The target is an SRPBCC domain-containing protein from Planctomycetia.

Target sequence: MSELKTFEIGCVQYELEIEIKADRTVVWKALIEQPDRWWLPDFRMVDEASTVEFDVRPGGHGLIESRDGGGFLVWYTIQFYQPDEFKIYLVGNVAPDWGGPSTSNLCLSLDRRGDGSVLKLSDTHHGHVSEAYMGSLKDGWAKLFGEGLRRHVESVD

Starting minibinder sequence: SVVYDPWELMYMASMTPEEFRAMVEAMSPEQRRQLDEYLADQLENGDFPTDHMRRIVQKIYDKLQAL

Folding the sequences together gives this model.
Amino acid sequence: MSELKTFEIGCVQYELEIEIKADRTVVWKALIEQPDRWWLPDFRMVDEASTVEFDVRPGGHGLIESRDGGGFLVWYTIQFYQPDEFKIYLVGNVAPDWGGPSTSNLCLSLDRRGDGSVLKLSDTHHGHVSEAYMGSLKDGWAKLFGEGLRRHVESVD
Amino acid sequence: SVVYDPWELMYMASMTPEEFRAMVEAMSPEQRRQLDEYLADQLENGDFPTDHMRRIVQKIYDKLQAL
């Protein structure tokens, strides 16, 4: 007989700041318009040759990784998009097979800092989560934004 | 049993040799053994969603053996 599976649930949040030596407008363009250029290959889930896109239209696809003739992964849908304020709020669902079931509320914004910018990230998961899993996510985003996005933006002349 | 989610695997694969060594050196002998056994078992018996995920696991295993 099948048995019900039960999950312990909670709510865990972490925050990050990534300093980037570039103007907010430059960083924002890379973040929103150029995800395929900075999304590190080892962080691609569908295929190493996949494409990562942001579709910021209302009702658009959100942040999607896909391959022609293959599968796709919706990394996040977009809840709130205010480019004039350099803010984007994202929602992602995590399947049980991937460490969930849980929902991520990922909030990104850019502020001025010195001659450059700071990317502020707040990620809140609700559902089946652990502090160890959330620590791994924090380290992963720090690497993706700190090495992926920052390196991409700062290496462009 | 110990299971690593795809995010953890991708993060470990993306580490430099120095970052990876530091992570492993901070592990207990039991944790290091569990990681080694997990990776070996996944490579032998695992069902990967894509060939890329198999390569990710292989990359981590190779890093661990190189220490």
């Amino acid at each position: 007989m099948s048995e019900l599976k039960t999950f312990e649930i909670g709510c865990v949040q972490y925050e990050l700041e990534i300093e980037i030596k570039a103007d907010r407008t430059v960083v924002w363009k890379a973040l929103i318009e150029q995800p395929d250029r900075w999304w590190l290959p080892d962080f691609r889930m569908v295929d190493e040759a996949s494409t990562v896109e942001f579709d910021v239209r209302p009702g658009g696809h959100g942040l999607i990784e896909s391959r022609d003739g293959g599968g796709f992964l919706v990394w996040y849908t977009i809840q709130f998009y205010q480019p004039d304020e350099f803010k984007i709020y994202l929602v992602g669902n995590v399947a049980p097979d991937w460490g969930g079931p849980s929902t991520s509320n990922l909030c990104l914004s850019l502020d001025r800092r010195g001659d450059g910018s700071v990317l502020k990230l707040s990620d809140t998961h609700h559902g089946h989560v652990s502090e160890a899993y959330m620590g791994s996510l924090k380290d992963g985003w720090a690497k993706l934004f700190g090495e992926g996005l920052r390196r991409h933006v700062e290496s462009v002349d | 049993s110990v299971v690593y989610d795809p995010w953890e695997l991708m993060y470990m694969a993306s580490m430099t040799p120095e970052e990876f060594r530091a992570m492993v050196e901070a592990m207990s002998p039991e944790q290091r053994r569990q990681l080694d056994e997990y990776l070996a078992d996944q490579l032998e018996n695992g069902d990967f969603p894509t060939d890329h995920m198999r390569r990710i696991v292989q990359k981590i295993y190779d890093k661990l053996q190189a220490l």

Every structure here is computed, and every effect on binding is a prediction drawn from those structures, not a measurement.

## Position 19

The starting binder has no reliable placement on the target, so its contacts are unknown. Is the target predicted to be bound less tightly after changing glutamate 19 to aspartate, in the binder's second helix?

No, about equally tightly. Asp19 keeps the charge on a shorter side chain and makes no lasting contact. The starting sequence remains the working design, our reference until a mutant improves on it.

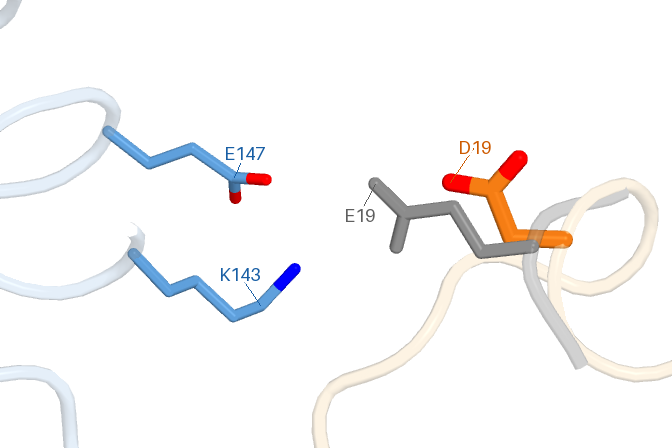
Glutamate 19 to aspartate near target Lys143 and Glu147, with the old side chain gray, the new one orange and target residues blue. Here and below, any dashes link polar atoms that lie close in one sampled model; only those that persist from model to model count as bonds in the text.

## Positions 10 and 14

Suppose we introduce methionine 10 to tyrosine and serine 14 to glutamine, both in the first helix and without known partners. What happens to predicted binding?

It decreases. Both side chains grow, but this mutant also lacks a convincing pose, so contacts cannot explain the drop.

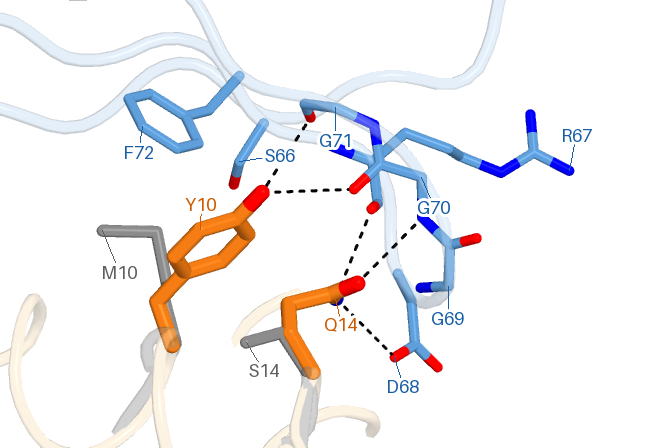
Methionine 10 to tyrosine and serine 14 to glutamine, with the old binder laid onto the new pose near target Ser66 through Phe72.

## Position 15

Binder Met15, in the loop after the first helix, has no assignable contacts either. Is predicted binding preserved with methionine 15 to tyrosine?

No, it is reduced. The placement stays uncertain, leaving no structural explanation.

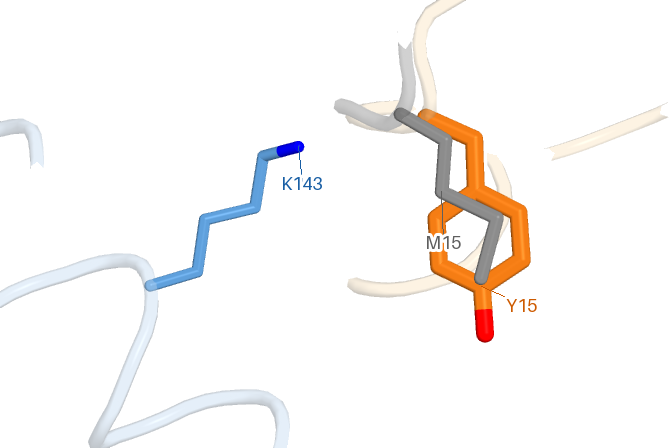
Methionine 15 to tyrosine, with target Lys143.

## Positions 8 and 11

Imagine changing only glutamate 8 to asparagine and tyrosine 11 to leucine, two first-helix residues whose partners are unknown. How would predicted affinity compare?

It is higher, and this mutant becomes the working design. A definite pose emerges: Leu11 rests against target Phe43, Asp139, Gly140 and Lys143, while Asn8 grazes target Ser136. Leucine may fit against the phenyl ring and the neighboring helix better than bulky tyrosine, and losing a negative charge near target Asp139 could help too. We cannot divide the credit.

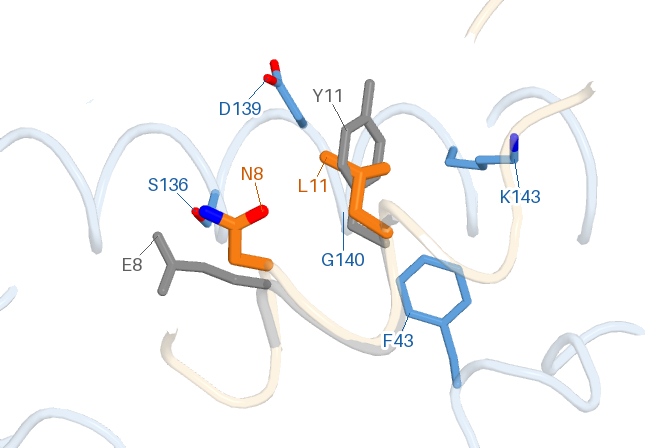
Tyrosine 11 to leucine and glutamate 8 to asparagine, with target Phe43, Ser136, Asp139, Gly140 and Lys143.

## Positions 10, 14 and 56

Binder Met10 lies against target Asp42, Phe43 and Met45, Ser14 hydrogen-bonds to target Lys143, and Ile56, in the fourth helix, touches target Asp42. Is the target predicted to be held less tightly after methionine 10 to phenylalanine, serine 14 to methionine and isoleucine 56 to glutamine?

Yes, far less tightly, and the pose becomes unreliable. A rigid ring may not fit where flexible methionine does, and position 14 loses its hydroxyl, but any of the three could be responsible.

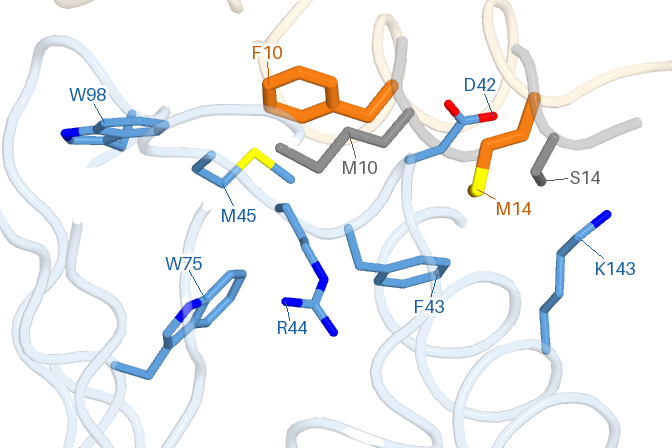
Serine 14 to methionine and methionine 10 to phenylalanine, with target residues including Asp42, Phe43, Met45 and Lys143.

## Positions 10 and 19

Now we introduce methionine 10 to leucine and glutamate 19 to methionine. Besides Met10's contacts with the target's Phe43 loop, this puts in play Glu19, which forms a salt bridge with target Lys143 while sitting near the like-charged Glu147. What happens to modelled binding?

It falls sharply, with no dependable pose. Losing the salt bridge may outweigh any relief from repulsion, or branched leucine may fit the loop poorly.

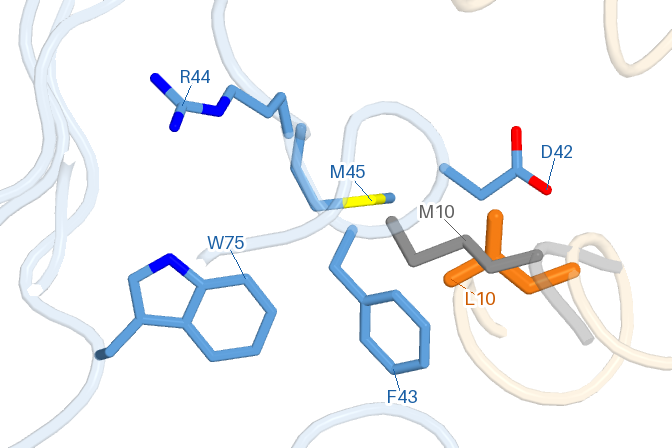
Methionine 10 to leucine, with target Asp42, Phe43, Arg44, Met45 and Trp75.

## Positions 8, 11 and 14

Binder Asn8 brushes target Ser136, Leu11 covers target Phe43, and Ser14 bonds to target Lys143. Is predicted binding preserved with asparagine 8 to glutamine, leucine 11 to threonine and serine 14 to tyrosine?

No, it is reduced. Gln8 and Thr11 find no stable partners, and Tyr14 lies against target Pro41 and Asp42 instead. Binder Asp5, Trp7 and Met10 also lose contact with target Tyr133, Leu144 and Phe43, respectively. The whole helix seems displaced, perhaps by a smaller residue at 11 together with a larger one at 14.

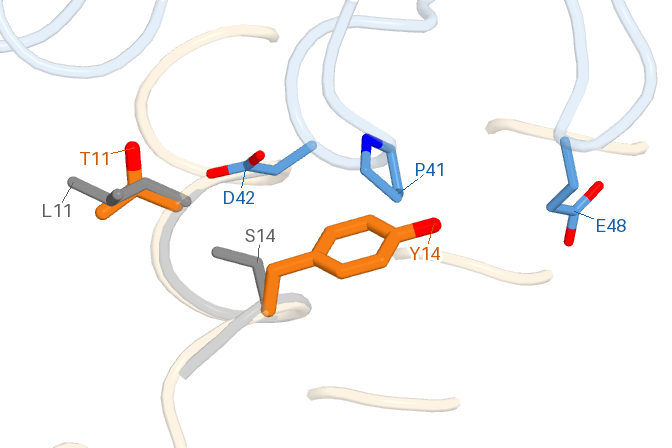
Serine 14 to tyrosine and leucine 11 to threonine, with the old binder laid onto the new pose near target Pro41, Asp42 and Glu48.

## Positions 5, 7 and 10

Picture a mutant with aspartate 5 to glycine, tryptophan 7 to phenylalanine and methionine 10 to alanine. Asp5 touches target Tyr133, Met10 meets the target's Phe43 loop, and Trp7 nestles among target Phe43, Trp75, Tyr133, Ser136, Leu137, Gly140 and Leu144. How would its expected affinity compare?

It is lower, and no clear pose survives. All three side chains shrink, probably leaving a largely hydrophobic site underfilled.

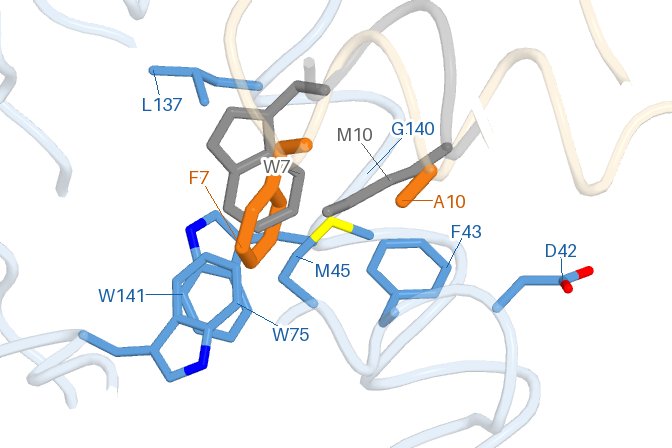
Tryptophan 7 to phenylalanine and methionine 10 to alanine, with target residues including Phe43, Met45, Trp75 and Leu137.

## Position 47

The binder's Asp47 sits in a loop without lasting target contact. Is the target predicted to be bound less tightly after aspartate 47 to arginine?

No, about equally tightly, and the working design stands. Arg47 finds no partner either, which probably explains why reversing the charge matters so little.

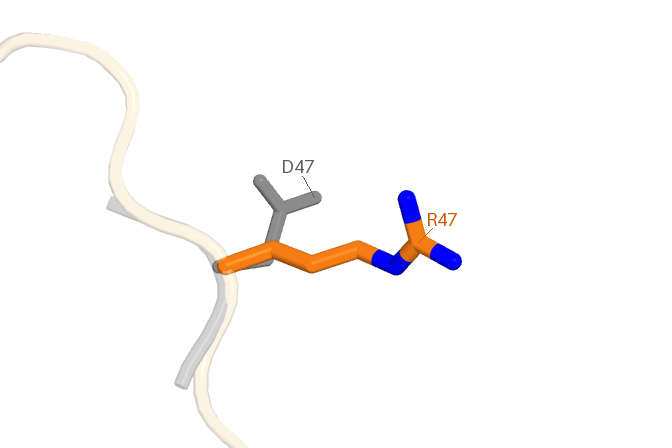
Aspartate 47 to arginine, with no target residue close enough to draw.

## Positions 8 and 11

Suppose we introduce asparagine 8 to proline, where the binder skims target Ser136, and leucine 11 to lysine, where it meets target Phe43 and Lys143. What happens to predicted binding?

It drops steeply, and the placement becomes uncertain. Proline lacks the backbone NH that helices use for hydrogen bonding, while lysine brings charge against an aromatic ring and another lysine. Either could be costly.

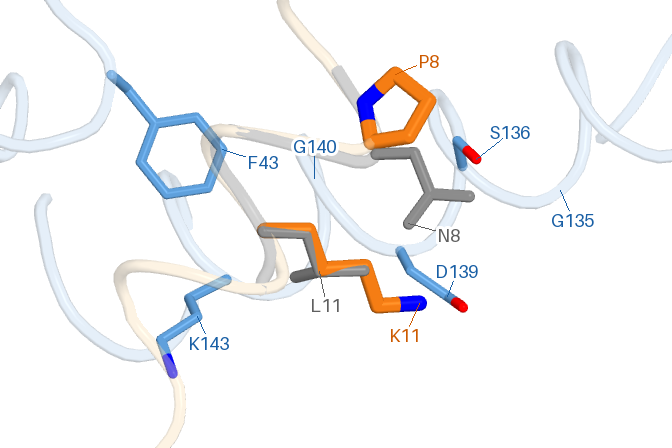
Leucine 11 to lysine and asparagine 8 to proline, laid onto the earlier pose with target residues including Phe43, Ser136, Asp139 and Lys143.

## Positions 5, 19 and 56

Binder Asp5 touches target Tyr133, Glu19 pairs with target Lys143, and Ile56 leans on target Asp42. Is computed binding preserved with aspartate 5 to glutamate, glutamate 19 to glutamine and isoleucine 56 to valine?

No, it is reduced, without a trustworthy pose. The substitutions look conservative, yet glutamine cannot form a salt bridge, valine has less reach, and glutamate keeps a charge beside an aromatic ring. Their effects cannot be separated.

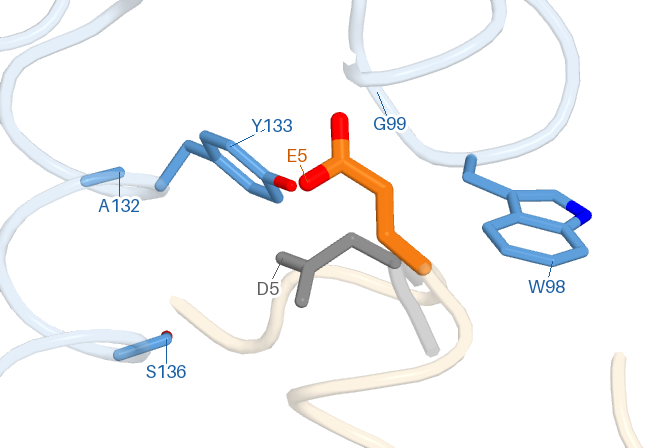
Aspartate 5 to glutamate, with target Trp98, Gly99, Ala132, Tyr133 and Ser136.

## Position 5

Imagine changing only aspartate 5 to valine, just before the first helix, where the binder touches target Tyr133. How would predicted affinity compare?

It is far higher, and this becomes the working design. Val5 contacts target Trp98 and Ala132 as well as Tyr133. Binder Trp7 and Asn8 gain hydrogen bonds to the backbone of target Ser136 and Ala132, respectively, although Trp7 stops packing against Leu137 and Ser14 gives up a hydrogen bond to Lys143.

This substitution alone earns the credit. The aromatic patch probably prefers a compact hydrocarbon to a carboxylate that must shed water, which also fits glycine and glutamate appearing in mutants predicted to be weaker.

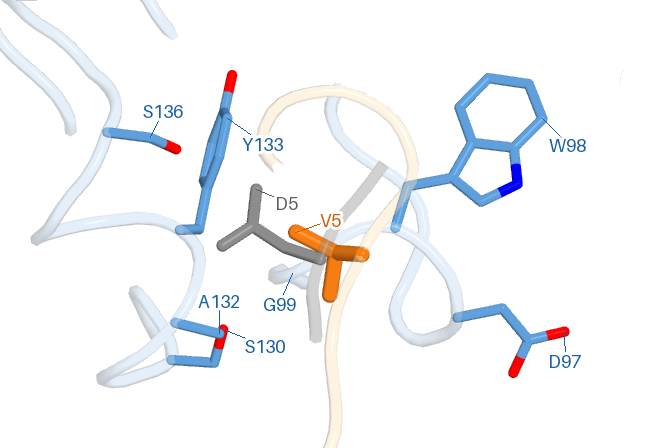
Aspartate 5 to valine, with target residues including Trp98, Ala132 and Tyr133.

## Positions 7 and 11

Binder Trp7 now sits among the target's aromatic rings and hydrogen-bonds to the backbone of Ser136 and Leu137, while Leu11 touches target Phe43, Ser136, Asp139 and Lys143. Is the modelled grip looser after tryptophan 7 to tyrosine and leucine 11 to lysine?

Yes, much looser, with no settled pose. Tyrosine, like phenylalanine, lacks the indole's breadth and its NH donor. But lysine 11 has accompanied a large loss before, so we cannot single out tyrosine.

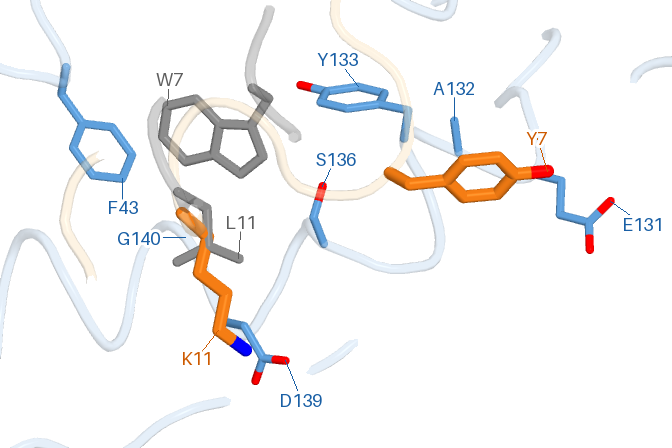
Tryptophan 7 to tyrosine and leucine 11 to lysine, laid onto the earlier pose with target residues including Phe43, Tyr133, Ser136 and Asp139.

## Positions 11, 16 and 55

We introduce leucine 11 to glutamine, threonine 16 to valine and arginine 55 to lysine. Leu11 covers target Phe43, Thr16 just reaches target Lys143 from a loop, and Arg55, in the fourth helix, forms a salt bridge with the target's Asp47. What happens to predicted binding?

It decreases greatly, and the pose is again in doubt. Lysine retains the charge at 55, so a polar amide against Phe43 is the likelier cause, though it is not tested alone.

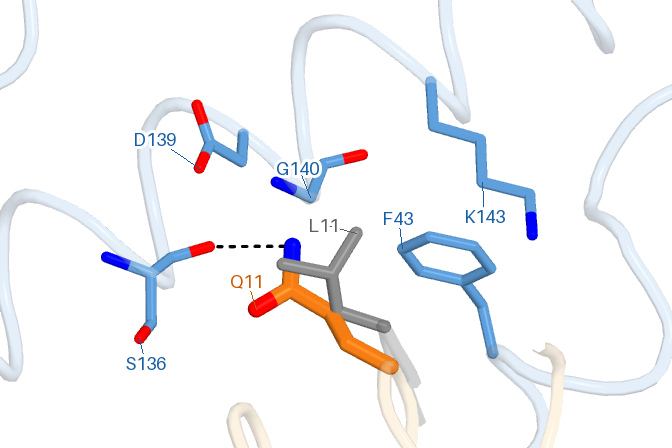
Leucine 11 to glutamine, with target Phe43, Ser136, Asp139, Gly140 and Lys143.

## Position 67

Leu67, at the binder's C-terminus, has no regular contact with the target. Is predicted binding preserved with leucine 67 to glutamine?

No, it is reduced. Gln67 makes no steady contact either, yet binder Trp7 trades target Tyr133 for Leu137, and Asn8 loses its hold on target Ala132. Why such a distant change would do this is unclear.

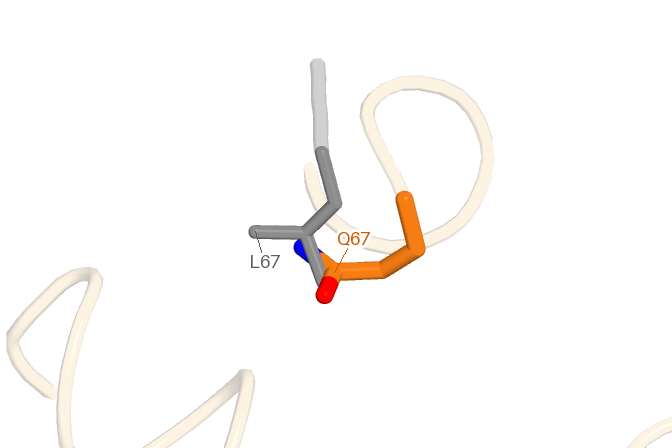
Leucine 67 to glutamine, with no target residue near enough to show.

## Positions 47, 57 and 67

Consider a mutant with aspartate 47 to arginine, valine 57 to threonine in the fourth helix, and leucine 67 to glutamine. None of these binder residues consistently touches the target. How would its computed affinity compare?

It is higher, and all three substitutions enter the working design. The new residues also stay off the target, so contacts do not explain the gain. Arg47 alone was neutral in an earlier design and Gln67 alone was unfavorable, which leaves us unable to distinguish an effect of Thr57 from one of the combination.

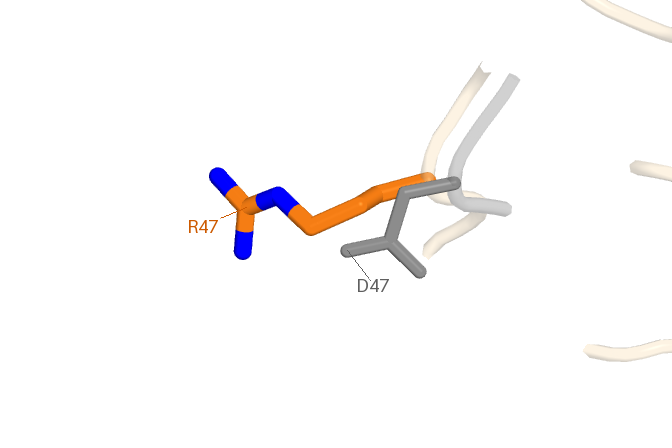
Aspartate 47 to arginine, with no target residue within drawing range.

## Positions 11 and 13

Binder Leu11 contacts target Phe43, Asp139 and Lys143, and Ala13 sits against target Asp42. Is the target predicted to be bound less tightly after leucine 11 to lysine and alanine 13 to leucine?

Yes, far less tightly, with no credible pose. Leu13 may crowd Asp42. Still, every mutant carrying lysine 11 has fared much worse, suggesting that nearby Asp139 cannot compensate for the lost hydrophobic contact.

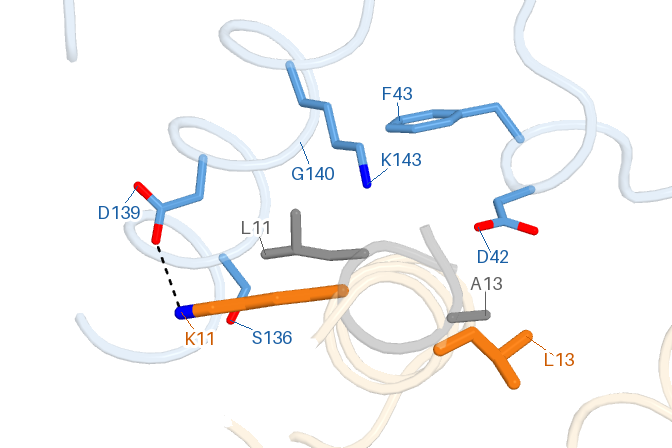
Leucine 11 to lysine and alanine 13 to leucine, with target residues including Asp42, Phe43, Asp139 and Lys143.

## Position 60

Suppose we introduce isoleucine 60 to valine, at a fourth-helix position with no persistent target contact. What happens to predicted binding?

It increases, and this mutant becomes the working design. Val60 also stays clear of the target, and binder His52 loses a hydrogen bond to the backbone of target Arg44. The contacts do not account for the gain, though the binder's own packing may shift.

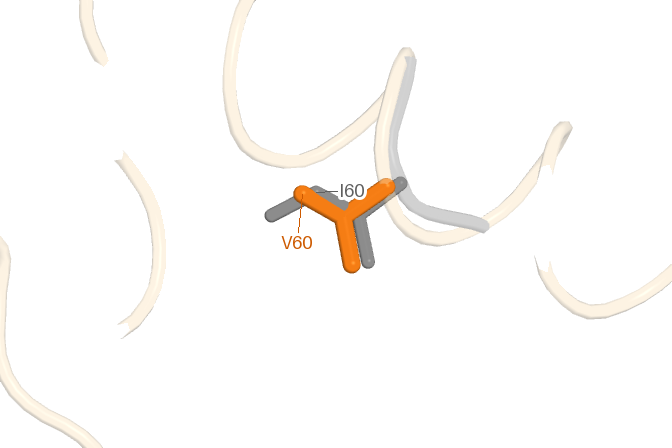
Isoleucine 60 to valine, with no target residue close enough to appear.

## What the target wants

That last mutant is the best overall, with a confident modelled interface and far better predicted binding than the start. It carries Val5, Asn8, Leu11, Arg47, Thr57, Val60 and Gln67.

Final sequence: SVVYVPWNLMLMASMTPEEFRAMVEAMSPEQRRQLDEYLADQLENGRFPTDHMRRITQKVYDKLQAQ

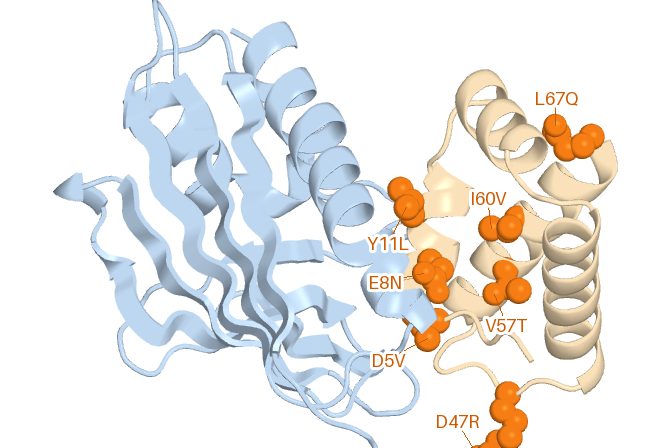
The whole final complex, with the target pale blue, the binder pale orange and side chains that differ from the start as orange spheres.

The predictions favor a hydrophobic face along the binder's first helix. The clearest evidence is for a compact nonpolar residue at 5, against target Trp98 and Tyr133. Support from combined substitutions points to tryptophan at 7 among target Phe43, Trp75, Tyr133 and Trp141, flexible methionine at 10 by target Met45, and leucine at 11 over Phe43.

Around this core, they favor a neutral hydrogen-bonding residue at 8 for target Ala132 and Ser136, small residues at 13 and 14, and glutamate at 19 for target Lys143. Binder Thr50, His52, Met53, Ile56 and Lys59 add contacts along the target loop from Pro41 to Glu48, though of these only Ile56 was varied.

The predictions argue against acidic residues at 5, smaller rings at 7, polar or charged residues at 11, bulk at 13 and 14, and removing the charge at 19. Substitutions away from the interface can also shift predicted binding either way, but the contacts offer no rule for choosing them.